Changes to an antibody Fv modelled against the phosphocarrier protein HPr from Alteribacter

The target is the phosphocarrier protein HPr from Alteribacter, a member of a family of small proteins that relay phosphate during bacterial sugar uptake. The sequence used here may be one domain of it.

Target sequence: MVITCSFRKDRHFSVQKILAIIQTTSRFDSDIYIVNKGISYNLKSVLGVMNLFFTAASGQVFSIKAEGLDAEEAVRALTKQIENTKT

The binder is an antibody Fv, a VH paired with a VL. Residues are numbered sequentially along each chain as shown, not by an antibody numbering scheme.

Starting design, VH and VL: VH: EVQLVQSGAEVKKPGESLKISCKGSGYTFTSYLIGWVRQMPGKGLEWMGFIQPGKSPSNYAPSFQGQVTISADKSISTAYLQWSSLKASDTAMYYCARVLHTEDGDGLDSWGQGTLVTVSS VL: DIQMTQSPSSLSASVGDRVTITCRASQSVSKILAWYQQKPGKAPKLLIYAASTLQSGVPSRFSGSGSGTDFTLTISSLQPEDFATYYCQQFSGYPPTFGQGTKVEIK

The two are predicted to dock like this:
């Protein structure tokens, strides 16, 4: 099962928020990627994702792609977490 | 071929400053993270922190925050680790390493040869 | 920090033996785990990443398995050049912590 959602990087997106997102992904068996300009990055890998976020512009839109049996559950958890950290 | 070449061994006294270097070649230096790893004599490996040269601020493991400074000069493809005031407990081997990023995971795929730092009173 | 605990701390083995080393994480690290070999006086060398993927140039006698909290490095037939210390490292949480190491010695 493949589930996709989108979110927007804002200027207040911190390293701590990135680390918390990655910790959430580690609870799921699905392969989880963040997609930027057609390139996929493993969202379970802390250093690779930090690298992506250091180079991305504020306001840039990303997609999260999850593939596996628990993919819907994973995307729900990540979407909820990202929405809760925007304030 | 990817290579990381570190500066030579150092013998220092407590309270002295030190800056050691790690020069990368054979790849696009600013496209990868460089991590620093400490190995105290007879002990295991400890992650200290990292930098993406020219792209990111340095980031530190909590136990090394405020203890060292990680920096880079992208114009000469070189990363640095420095102390403002060395302690005897800083005696260790220090490695730099490149972070491999793949769709499947990460690893430290290229390591410098190490820099032995000896701090004796 | 995520604690990585290796077992055993050391072992003695003969050339040709099957050697198994385990690494346990204090919380799930998914499959985001690497294994390294370090010989005395040398830098560590990456053997395996993503729990089971062999790094280029690493002999096929090395294999890795596991997911979540429990991981295994296996050497199917130990060779003279395999006597070394082995470390696991997780890259799921920050800092990406290492296990304490497993020394493989000649019997």
């Amino acid at each position: 099962m493949v589930i996709t959602c989108s979110f927007r990087k804002d200027r207040h997106f911190s390293v701590q928020k990135i680390l918390a997102i990655i910790q959430t992904t580690s609870r799921f068996d699905s392969d989880i990627y963040i997609v930027n300009k057609g390139i996929s990055y493993n969202l379970k890998s802390v250093l690779g994702v930090m690298n992506l976020f250091f180079t991305a512009a504020s306001g840039q839109v990303f997609s999260i792609k999850a593939e596996g049996l628990d993919a819907e559950e994973a995307v729900r958890a990540l979407t909820k977490q990202i929405e809760n950290t925007k304030t | 071929e990817v290579q990381l070449v570190q500066s030579g061994a150092e013998v220092k006294k407590p309270g002295e400053s030190l800056k050691i270097s790690c020069k990368g070649s054979g790849y696009t230096f600013t496209s990868y993270l460089i991590g620093w790893v400490r190995q105290m004599p007879g002990k295991g490996l400890e992650w200290m922190g990292f930098i993406q040269p020219g792209k990111s601020p340095s980031n530190y493991a909590p136990s090394f925050q405020g203890q060292v400074t990680i920096s880079a000069d992208k114009s000469i493809s070189t990363a640095y680790l420095q102390w403002s005031s060395l302690k005897a407990s800083d005696t260790a081997m220090y490695y730099c390493a490149r972070v491999l990023h793949t769709e499947d995971g990460d690893g430290l795929d290229s390591w410098g040869q190490g820099t032995l730092v000896t701090v004796s009173s | 920090d995520i604690q990585m605990t290796q077992s055993p701390s050391s072992l003695s083995a003969s050339v040709g033996d099957r050697v198994t080393i385990t690494c346990r994480a204090s919380q799930s690290v998914s499959k985001i785990l690497a294994w390294y070999q370090q010989k005395p006086g040398k830098a560590p060398k990456l053997l395996i990443y993503a729990a089971s993927t062999l790094q280029s140039g690493v002999p096929s006698r090395f294999s890795g398995s596991g997911s979540g909290t429990d991981f295994t490095l296996t050497i199917s037939s130990l060779q003279p050049e395999d006597f070394a210390t082995y470390y696991c490292q997780q890259f799921s949480g920050y800092p990406p912590t290492f296990g304490q190491g497993t020394k493989v010695e000649i019997k």

The site centres on a target helix that includes V46, L47, G48, M50, N51, F54 and T55. A second helix contributes V15, L19, I22 and S26, and a loop contributes K44 and S45. Beside these lie strand residues, among them N42, Y41, I39, Y33 and the acidic D31 and E67. The surface is therefore greasy around L47 and more polar or charged towards its edge.

In the starting design, L47 of the target is the hub. VH L33, W47, F50, V99 and H101 and VL F91 and Y94 all pack against it. Around this core, the side chains of VH Q52 and D106 hydrogen-bond to target N51 and S45, the backbones of VH E103 and D104 hydrogen-bond to N42, VH S56 packs on F54, and VL I32 packs on K44. Both the structures and the shifts in ranking described here are a model's predictions; none has been measured in an experiment.

Trial 1 makes the changes VH F50→K/VL S30→Q. The variant ranks lower than the parent sequence, which stays as it was. In the parent, F50 in CDR-H2 packs on target L47 and M50, while S30 in CDR-L1 sits only loosely near K44. In the variant the binder settles differently on the target: K50 forms a salt bridge with D29, and Q30 lies near A20, Q23, T24 and Q81 without firm contact. A likely reason is that a charged lysine cannot replace a greasy ring against L47 and M50, though the two changes are not separated.

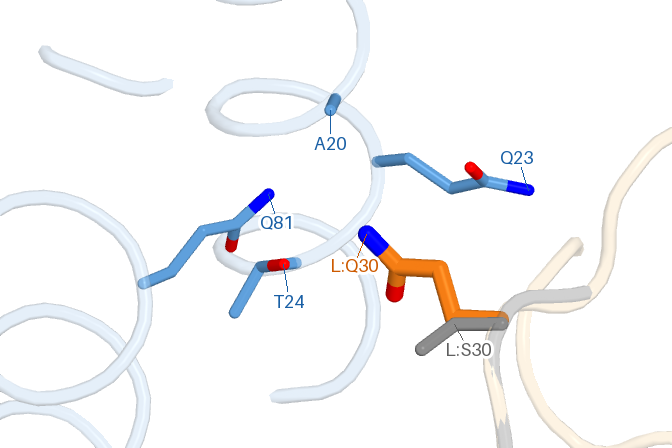
VL S30→Q near target residues A20, Q23, T24 and Q81, with the old binder laid onto the new pose; the old side chain is gray, the new one orange and the target blue. Here and below, any dashes link polar atoms that lie close in one sampled model; the description keeps to bonds found in a majority of the models.

Trial 2 tests VH L33→H/VL S30→L on the same parent sequence. It ranks far lower. L33 in CDR-H1 packs on target L47, and S30 is again only near K44. The model finds no dependable placement for the variant, so its new contacts cannot be read. Histidine is more polar than leucine and probably suits the greasy L47 less well, but the VL change may also contribute.

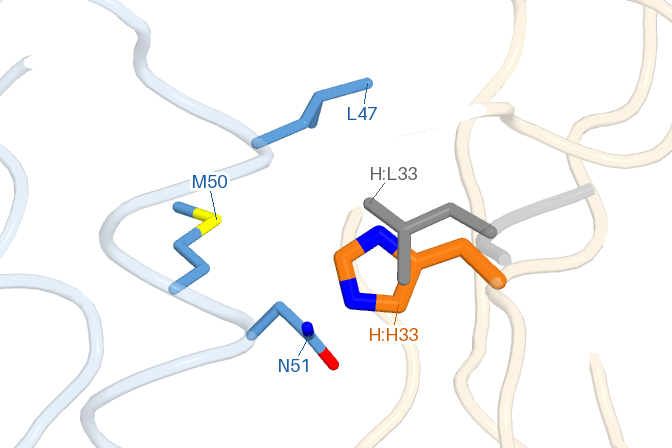
VH L33→H beside target residues L47, M50 and N51.

Trial 3 combines VH F50→L/VH D104→N/VL F91→W. The result falls far below the parent sequence, which is kept. F50 packs on L47 and M50, the backbone of D104 in CDR-H3 hydrogen-bonds to N42, and F91 in CDR-L3 both packs on L47 and pairs backbone to backbone with V46. No trustworthy arrangement emerges for the variant. Three contact positions change at once, so the fall cannot be assigned to any one of them.

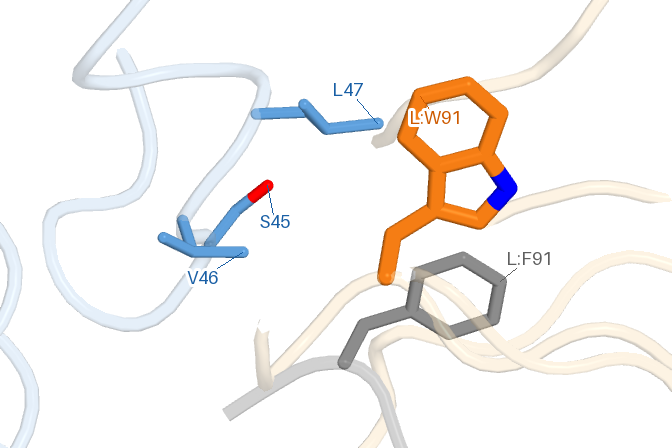
VL F91→W beside target residues S45, V46 and L47.

Trial 4 takes up CDR-H3 with VH D104→L/VH D106→H. This too ranks far lower, and neither change is carried forward. The parent uses the backbone of D104 to reach N42 and the side chain of D106 to hydrogen-bond to S45. The model cannot place the variant with confidence. Both changes remove an acid, and the loop may need at least one of them, but the pair does not show which.

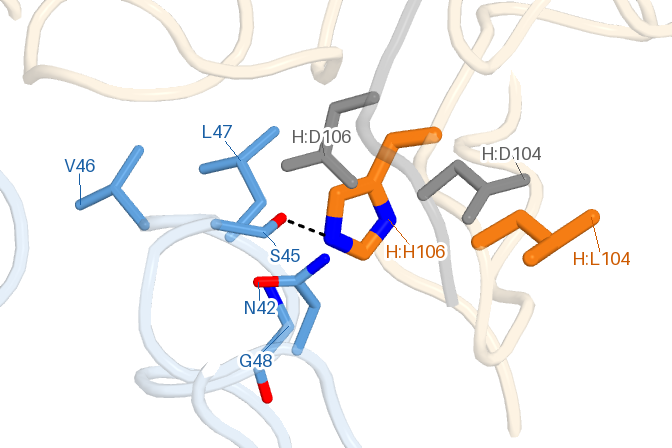
VH D104→L and D106→H near target residues N42, S45, V46, L47 and G48.

Trial 5 makes the single change VH D106→G. On its own it sends the ranking far down. Glycine has no side chain, so it cannot supply the hydrogen bond that D106 makes to target S45, and that loss is the simplest explanation. The rest of the interface is unchanged in sequence, yet the model no longer commits to a binding arrangement. The parent sequence keeps D106.

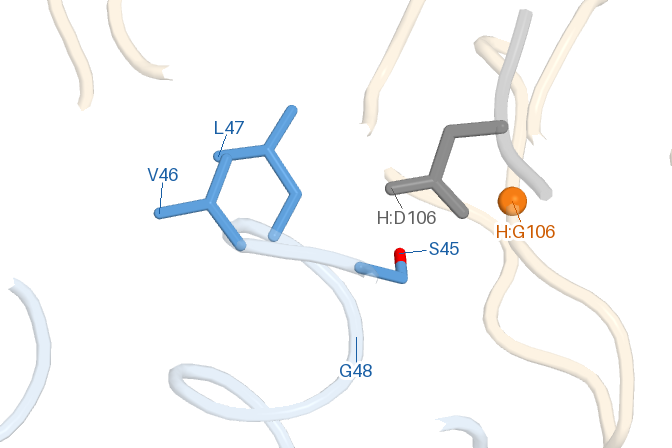
VH D106→G near target residues S45, V46, L47 and G48.

Trial 6 introduces VH D104→Y/VH G105→A/VH D106→W. The variant ranks far lower. It replaces the two acids that reach N42 and S45, along with the small G105 between them, which lies near both target residues without firm contact. The predicted complex is again uncertain. Two large aromatic side chains may crowd this short stretch of loop, although the contribution of each change remains unknown.

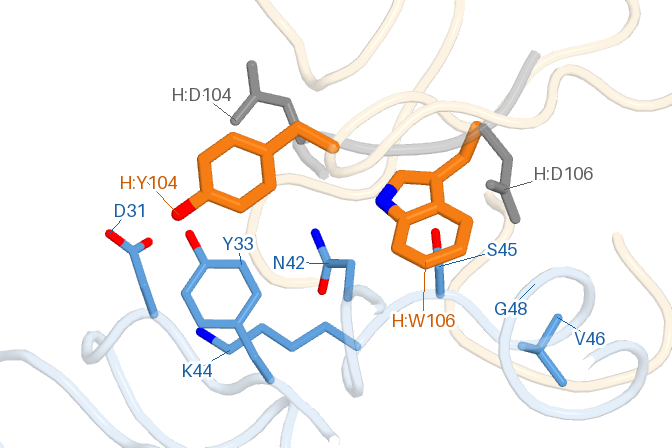
VH D104→Y and D106→W near target residues D31, Y33, N42, K44, S45, V46 and G48, with the variant laid onto the earlier design's pose.

Trial 7 pairs the two chains in VH P57→G/VH D106→Y/VL S92→G. Once more the ranking drops a long way, and the parent sequence stands. P57 in CDR-H2 has no steady contact with the target, and S92 in CDR-L3 is only close to I22, S26, K44 and V46. D106, with its hydrogen bond to S45, is the one firm contact altered. Tyrosine can also hydrogen-bond, but it is much larger and normally uncharged, so it may not fill the same role. The model gives no reliable pose with which to check this.

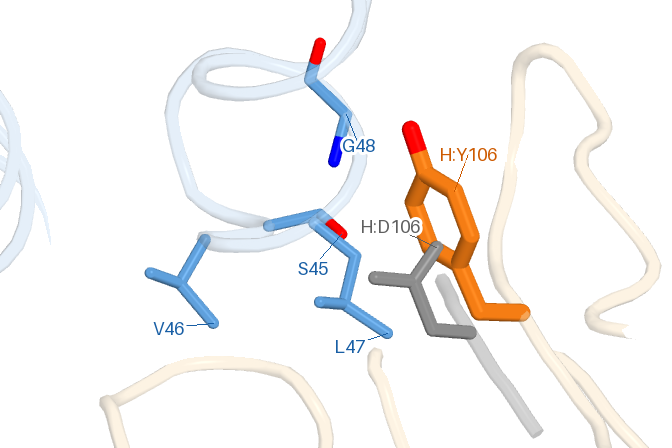
VH D106→Y near target residues S45, V46, L47 and G48.

Trial 8 makes VL F91→W alone. It ranks far lower than the parent sequence. F91 packs on target L47, and its backbone pairs with that of V46. Both side chains are aromatic and greasy, so the difference most likely to matter is tryptophan's greater size. How the larger ring would sit is unclear, because the model offers no settled arrangement.

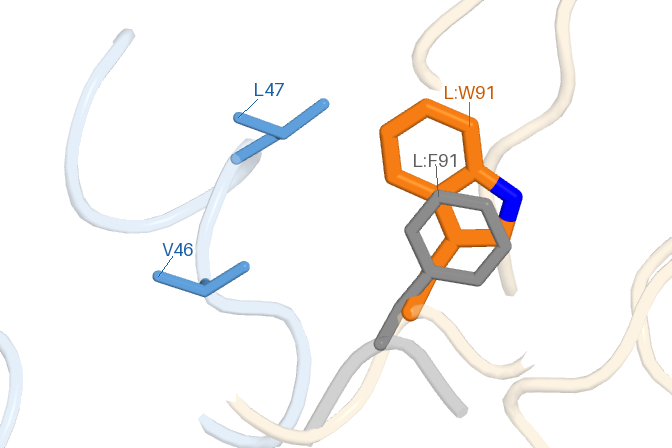
VL F91→W beside target residues V46 and L47.

Trial 9 returns to CDR-H1 with VH L33→W/VL S30→V. The outcome is a large fall in rank, with the parent sequence unchanged. L33 packs on L47 in an already crowded cluster of binder side chains. Tryptophan is greasy but far bulkier, and may not fit there. The variant's pose is not dependable, and the accompanying VL change leaves some doubt about the cause.

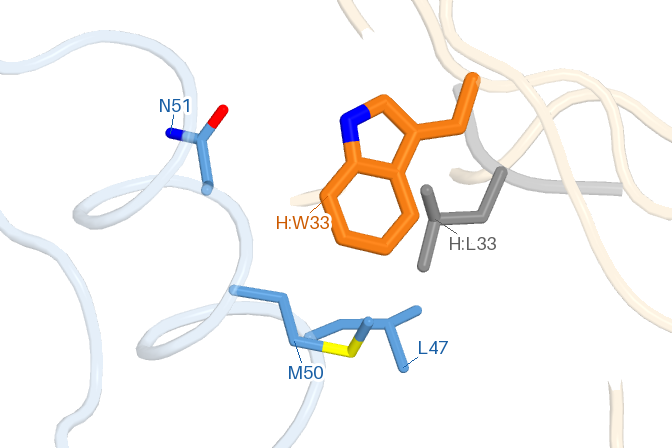
VH L33→W beside target residues L47, M50 and N51.

Trial 10 makes three VH changes, L33→G/S56→T/G105→N. It ranks lower than the parent sequence, so none is kept. Glycine removes the side chain that L33 places on L47. S56 packs on F54, and G105 lies close to N42 and S45. Lost greasy contact at position 33 is a plausible cause, but the model does not place this variant securely and the three effects cannot be separated.

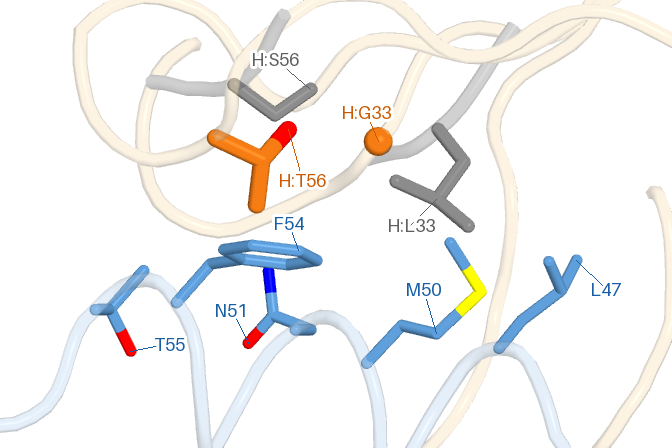
VH L33→G and S56→T near target residues L47, M50, N51, F54 and T55.

Trial 11 isolates position 33 with VH L33→R. It ranks lower, and leucine stays. Here the contacts are visible. R33 still packs on L47, adds packing on N51, and its side chain hydrogen-bonds to N51 and to the backbone of L47. VL S30 now packs on K44, VL S92 pairs backbone to backbone with V46, and VL Y94 packs on V46 instead of L19. Against these gains, VH V99 and H101 both lose their packing on L47. The new polar contacts may not repay that loss of greasy packing around the hub.

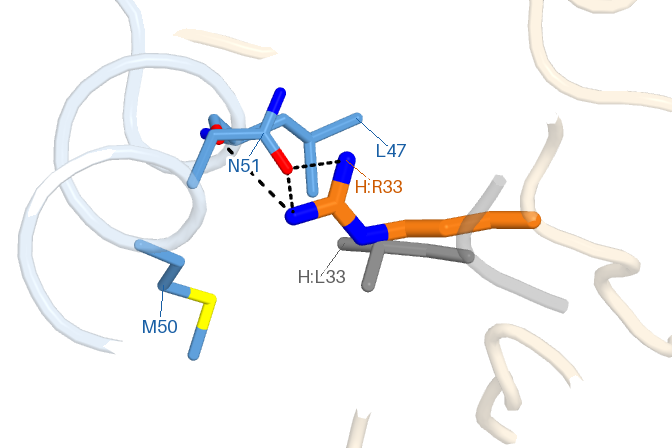
VH L33→R beside target residues L47, M50 and N51.

Trial 12 tries VH D106→F/VL G93→D. It ranks far lower, and the parent sequence continues. Phenylalanine cannot make a side-chain hydrogen bond like the one from D106 to S45, which may be the main problem. VL G93 is merely near V46, so its change to an acid has no clear effect to trace. The model does not resolve the new interface.

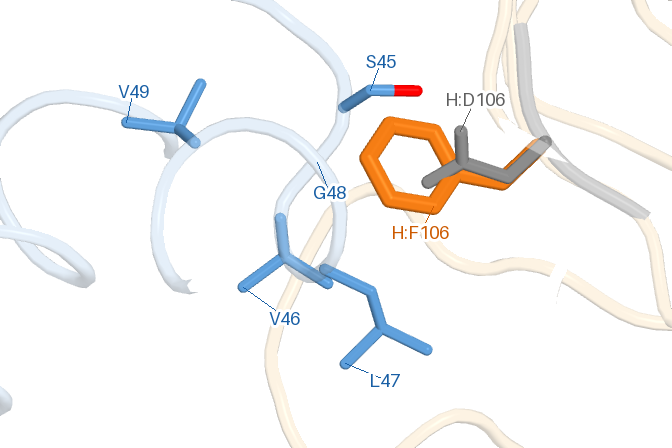
VH D106→F near target residues S45, V46, L47, G48 and V49, with the variant laid onto the earlier design's pose.

Trial 13 changes CDR-L1 through VL I32→F. This single change ranks lower than the parent sequence. I32 packs on the side of target K44. Phenylalanine remains greasy but is larger, and that extra size may be poorly accommodated. No confident arrangement is available to show where the ring goes.

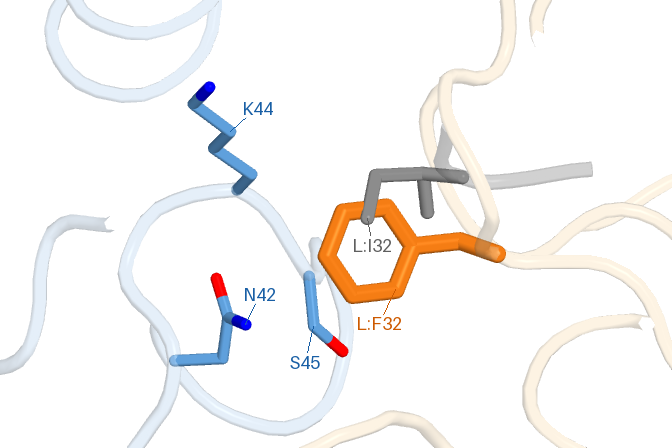
VL I32→F near target residues N42, K44 and S45.

Trial 14 makes VL Y94→I. It ranks about level with the parent sequence, which is retained. Y94 packs on L19 and L47; I94 packs on L19, V46 and M50. One greasy set of contacts replaces another, which fits the even result. Elsewhere, the backbone of VH S31 gains a hydrogen bond to N51, VH E103 pairs backbone to backbone with N42, and the D106 side chain bonds to the backbone of L47.

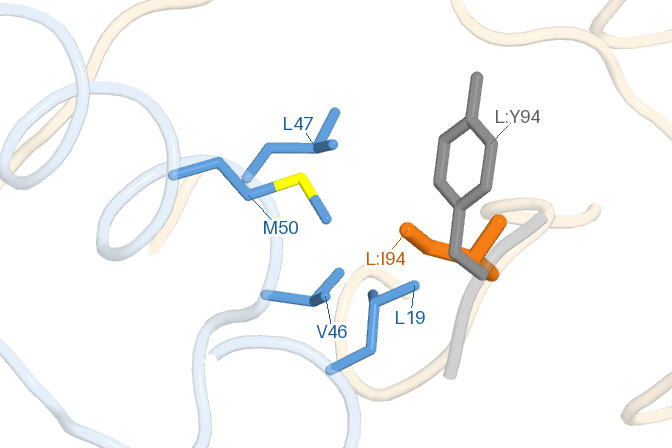
VL Y94→I beside target residues L19, V46, L47 and M50.

Trial 15 makes VL P96→V. It ranks higher, and V96 is carried forward in a new parent sequence. P96 in CDR-L3 is near L47 without packing firmly; V96 packs on it. This added greasy contact at the hub is a reasonable explanation. VH Q52 also packs on F54. The S31 bond to N51 and the D106 bond to the backbone of L47 appear here too, but they also appeared in trial 14 without a gain in rank, so they are unlikely to explain the result alone.

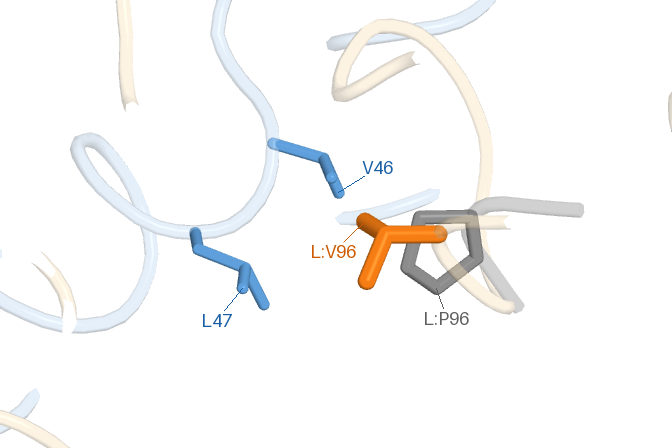
VL P96→V beside target residues V46 and L47.

Trial 16 adds VL I32→V/VL T53→S to that parent. The pair ranks higher, and both changes are kept. In the current parent I32 packs on target S45, and V32 does the same with a slightly smaller greasy side chain. Position 53, in CDR-L2, has no steady target contact before or after. The contacts listed for these residues therefore do not explain the gain, and the two changes cannot be told apart.

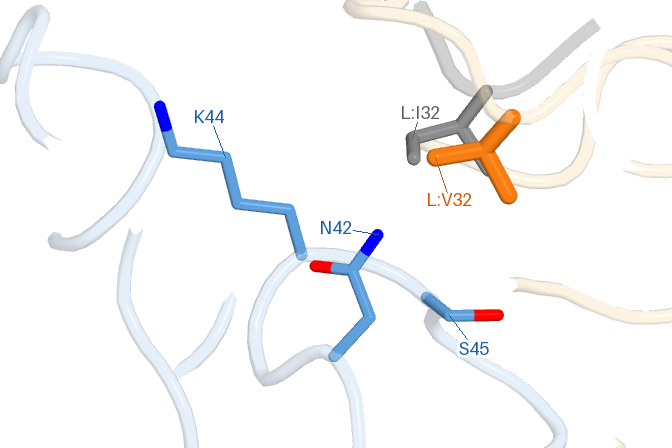
VL I32→V near target residues N42, K44 and S45.

Trial 17 makes VH Y32→F/VH S56→G/VH E103→R. It ranks higher than the parent sequence, and all three changes are carried forward. The largest change in contacts is at 103. E103 pairs through its backbone with N42; R103 keeps a backbone hydrogen bond to N42 while its side chain forms salt bridges with D31 and E67 and packs on Y33. Replacing an acid with a base opposite two acids is a sensible match of charge. F32 now packs on I39, where Y32 was only near N51. G56 gives up the packing of S56 on F54, but neighbouring P57 takes up contact there, and H101 packs on Y41. The gain belongs to the set, since no change was tested alone.

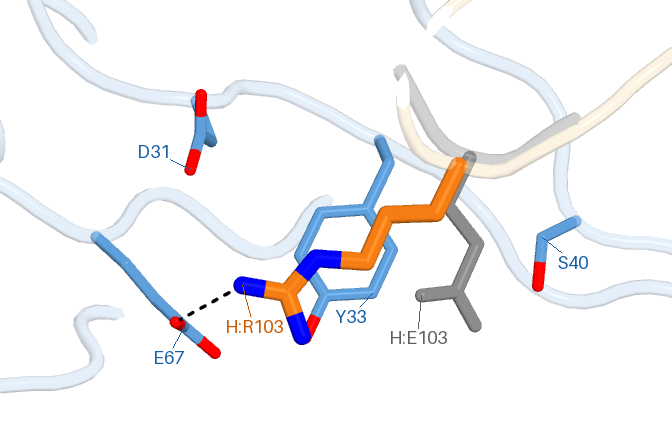
VH E103→R near target residues D31, Y33, S40 and E67, with the old binder laid onto the new pose.

Trial 18 applies VH R103→K/VL S92→D to the newest parent. It ranks far lower, and R103 and S92 remain. K103 keeps its packing on Y33 and its salt bridge with E67, but the salt bridge with D31 and the backbone hydrogen bond to N42 are gone. D92 gains a hydrogen bond to S26. Lysine carries the same charge as arginine but on a smaller group, which may be less able to engage both acids. The lost contacts seem modest beside so large a fall, and the VL change may share the cause.

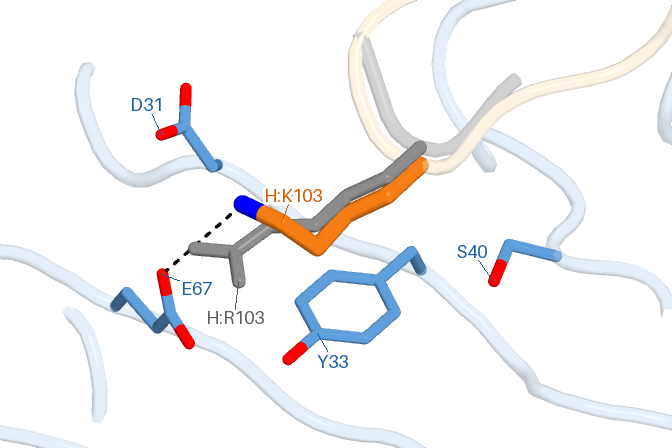
VH R103→K near target residues D31, Y33, S40 and E67.

The best design overall is the one from trial 17. It differs from the start by VH Y32→F, S56→G and E103→R, and by VL I32→V, T53→S and P96→V, and it ranks far higher than the starting design.

Final design, VH and VL: VH: EVQLVQSGAEVKKPGESLKISCKGSGYTFTSFLIGWVRQMPGKGLEWMGFIQPGKGPSNYAPSFQGQVTISADKSISTAYLQWSSLKASDTAMYYCARVLHTRDGDGLDSWGQGTLVTVSS VL: DIQMTQSPSSLSASVGDRVTITCRASQSVSKVLAWYQQKPGKAPKLLIYAASSLQSGVPSRFSGSGSGTDFTLTISSLQPEDFATYYCQQFSGYPVTFGQGTKVEIK

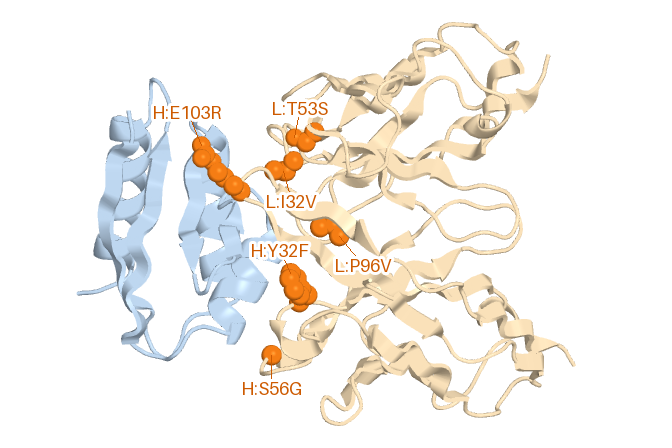
The whole final complex, with the target in pale blue, the binder in pale orange and the side chains that differ from the start shown as orange spheres.

Taken together, the predictions favor a binder that surrounds target L47 with well-fitted greasy side chains and answers the polar edge with specific charges. At VH 33 they favor leucine: arginine alone ranks lower, and histidine, tryptophan and glycine do so in company with other changes. VH F50 also belongs to this core, though its replacements were never tested alone. At VL 91 phenylalanine is favored over the larger tryptophan, and at VL 96 valine over proline. VL 94 is more forgiving, accepting tyrosine or isoleucine. At VL 32 a compact greasy residue looks best; phenylalanine ranks lower, while valine's gain came together with T53→S.

In CDR-H3, D106 is the clearest polar requirement. Glycine alone brings a large fall, and every other replacement, though tested in combination, also ranks far lower. In the final model its side chain bonds to the backbone of G48. D104 is best left alone too, with the caution that it was never changed by itself. At VH 103 the acids D31 and E67 appear to call for a positive charge, with arginine favored over lysine, although both comparisons include other changes. The things to avoid are polar or oversized side chains in the packing around L47, loss of the acid at VH 106, and an acid at VH 103 facing the target's own acids.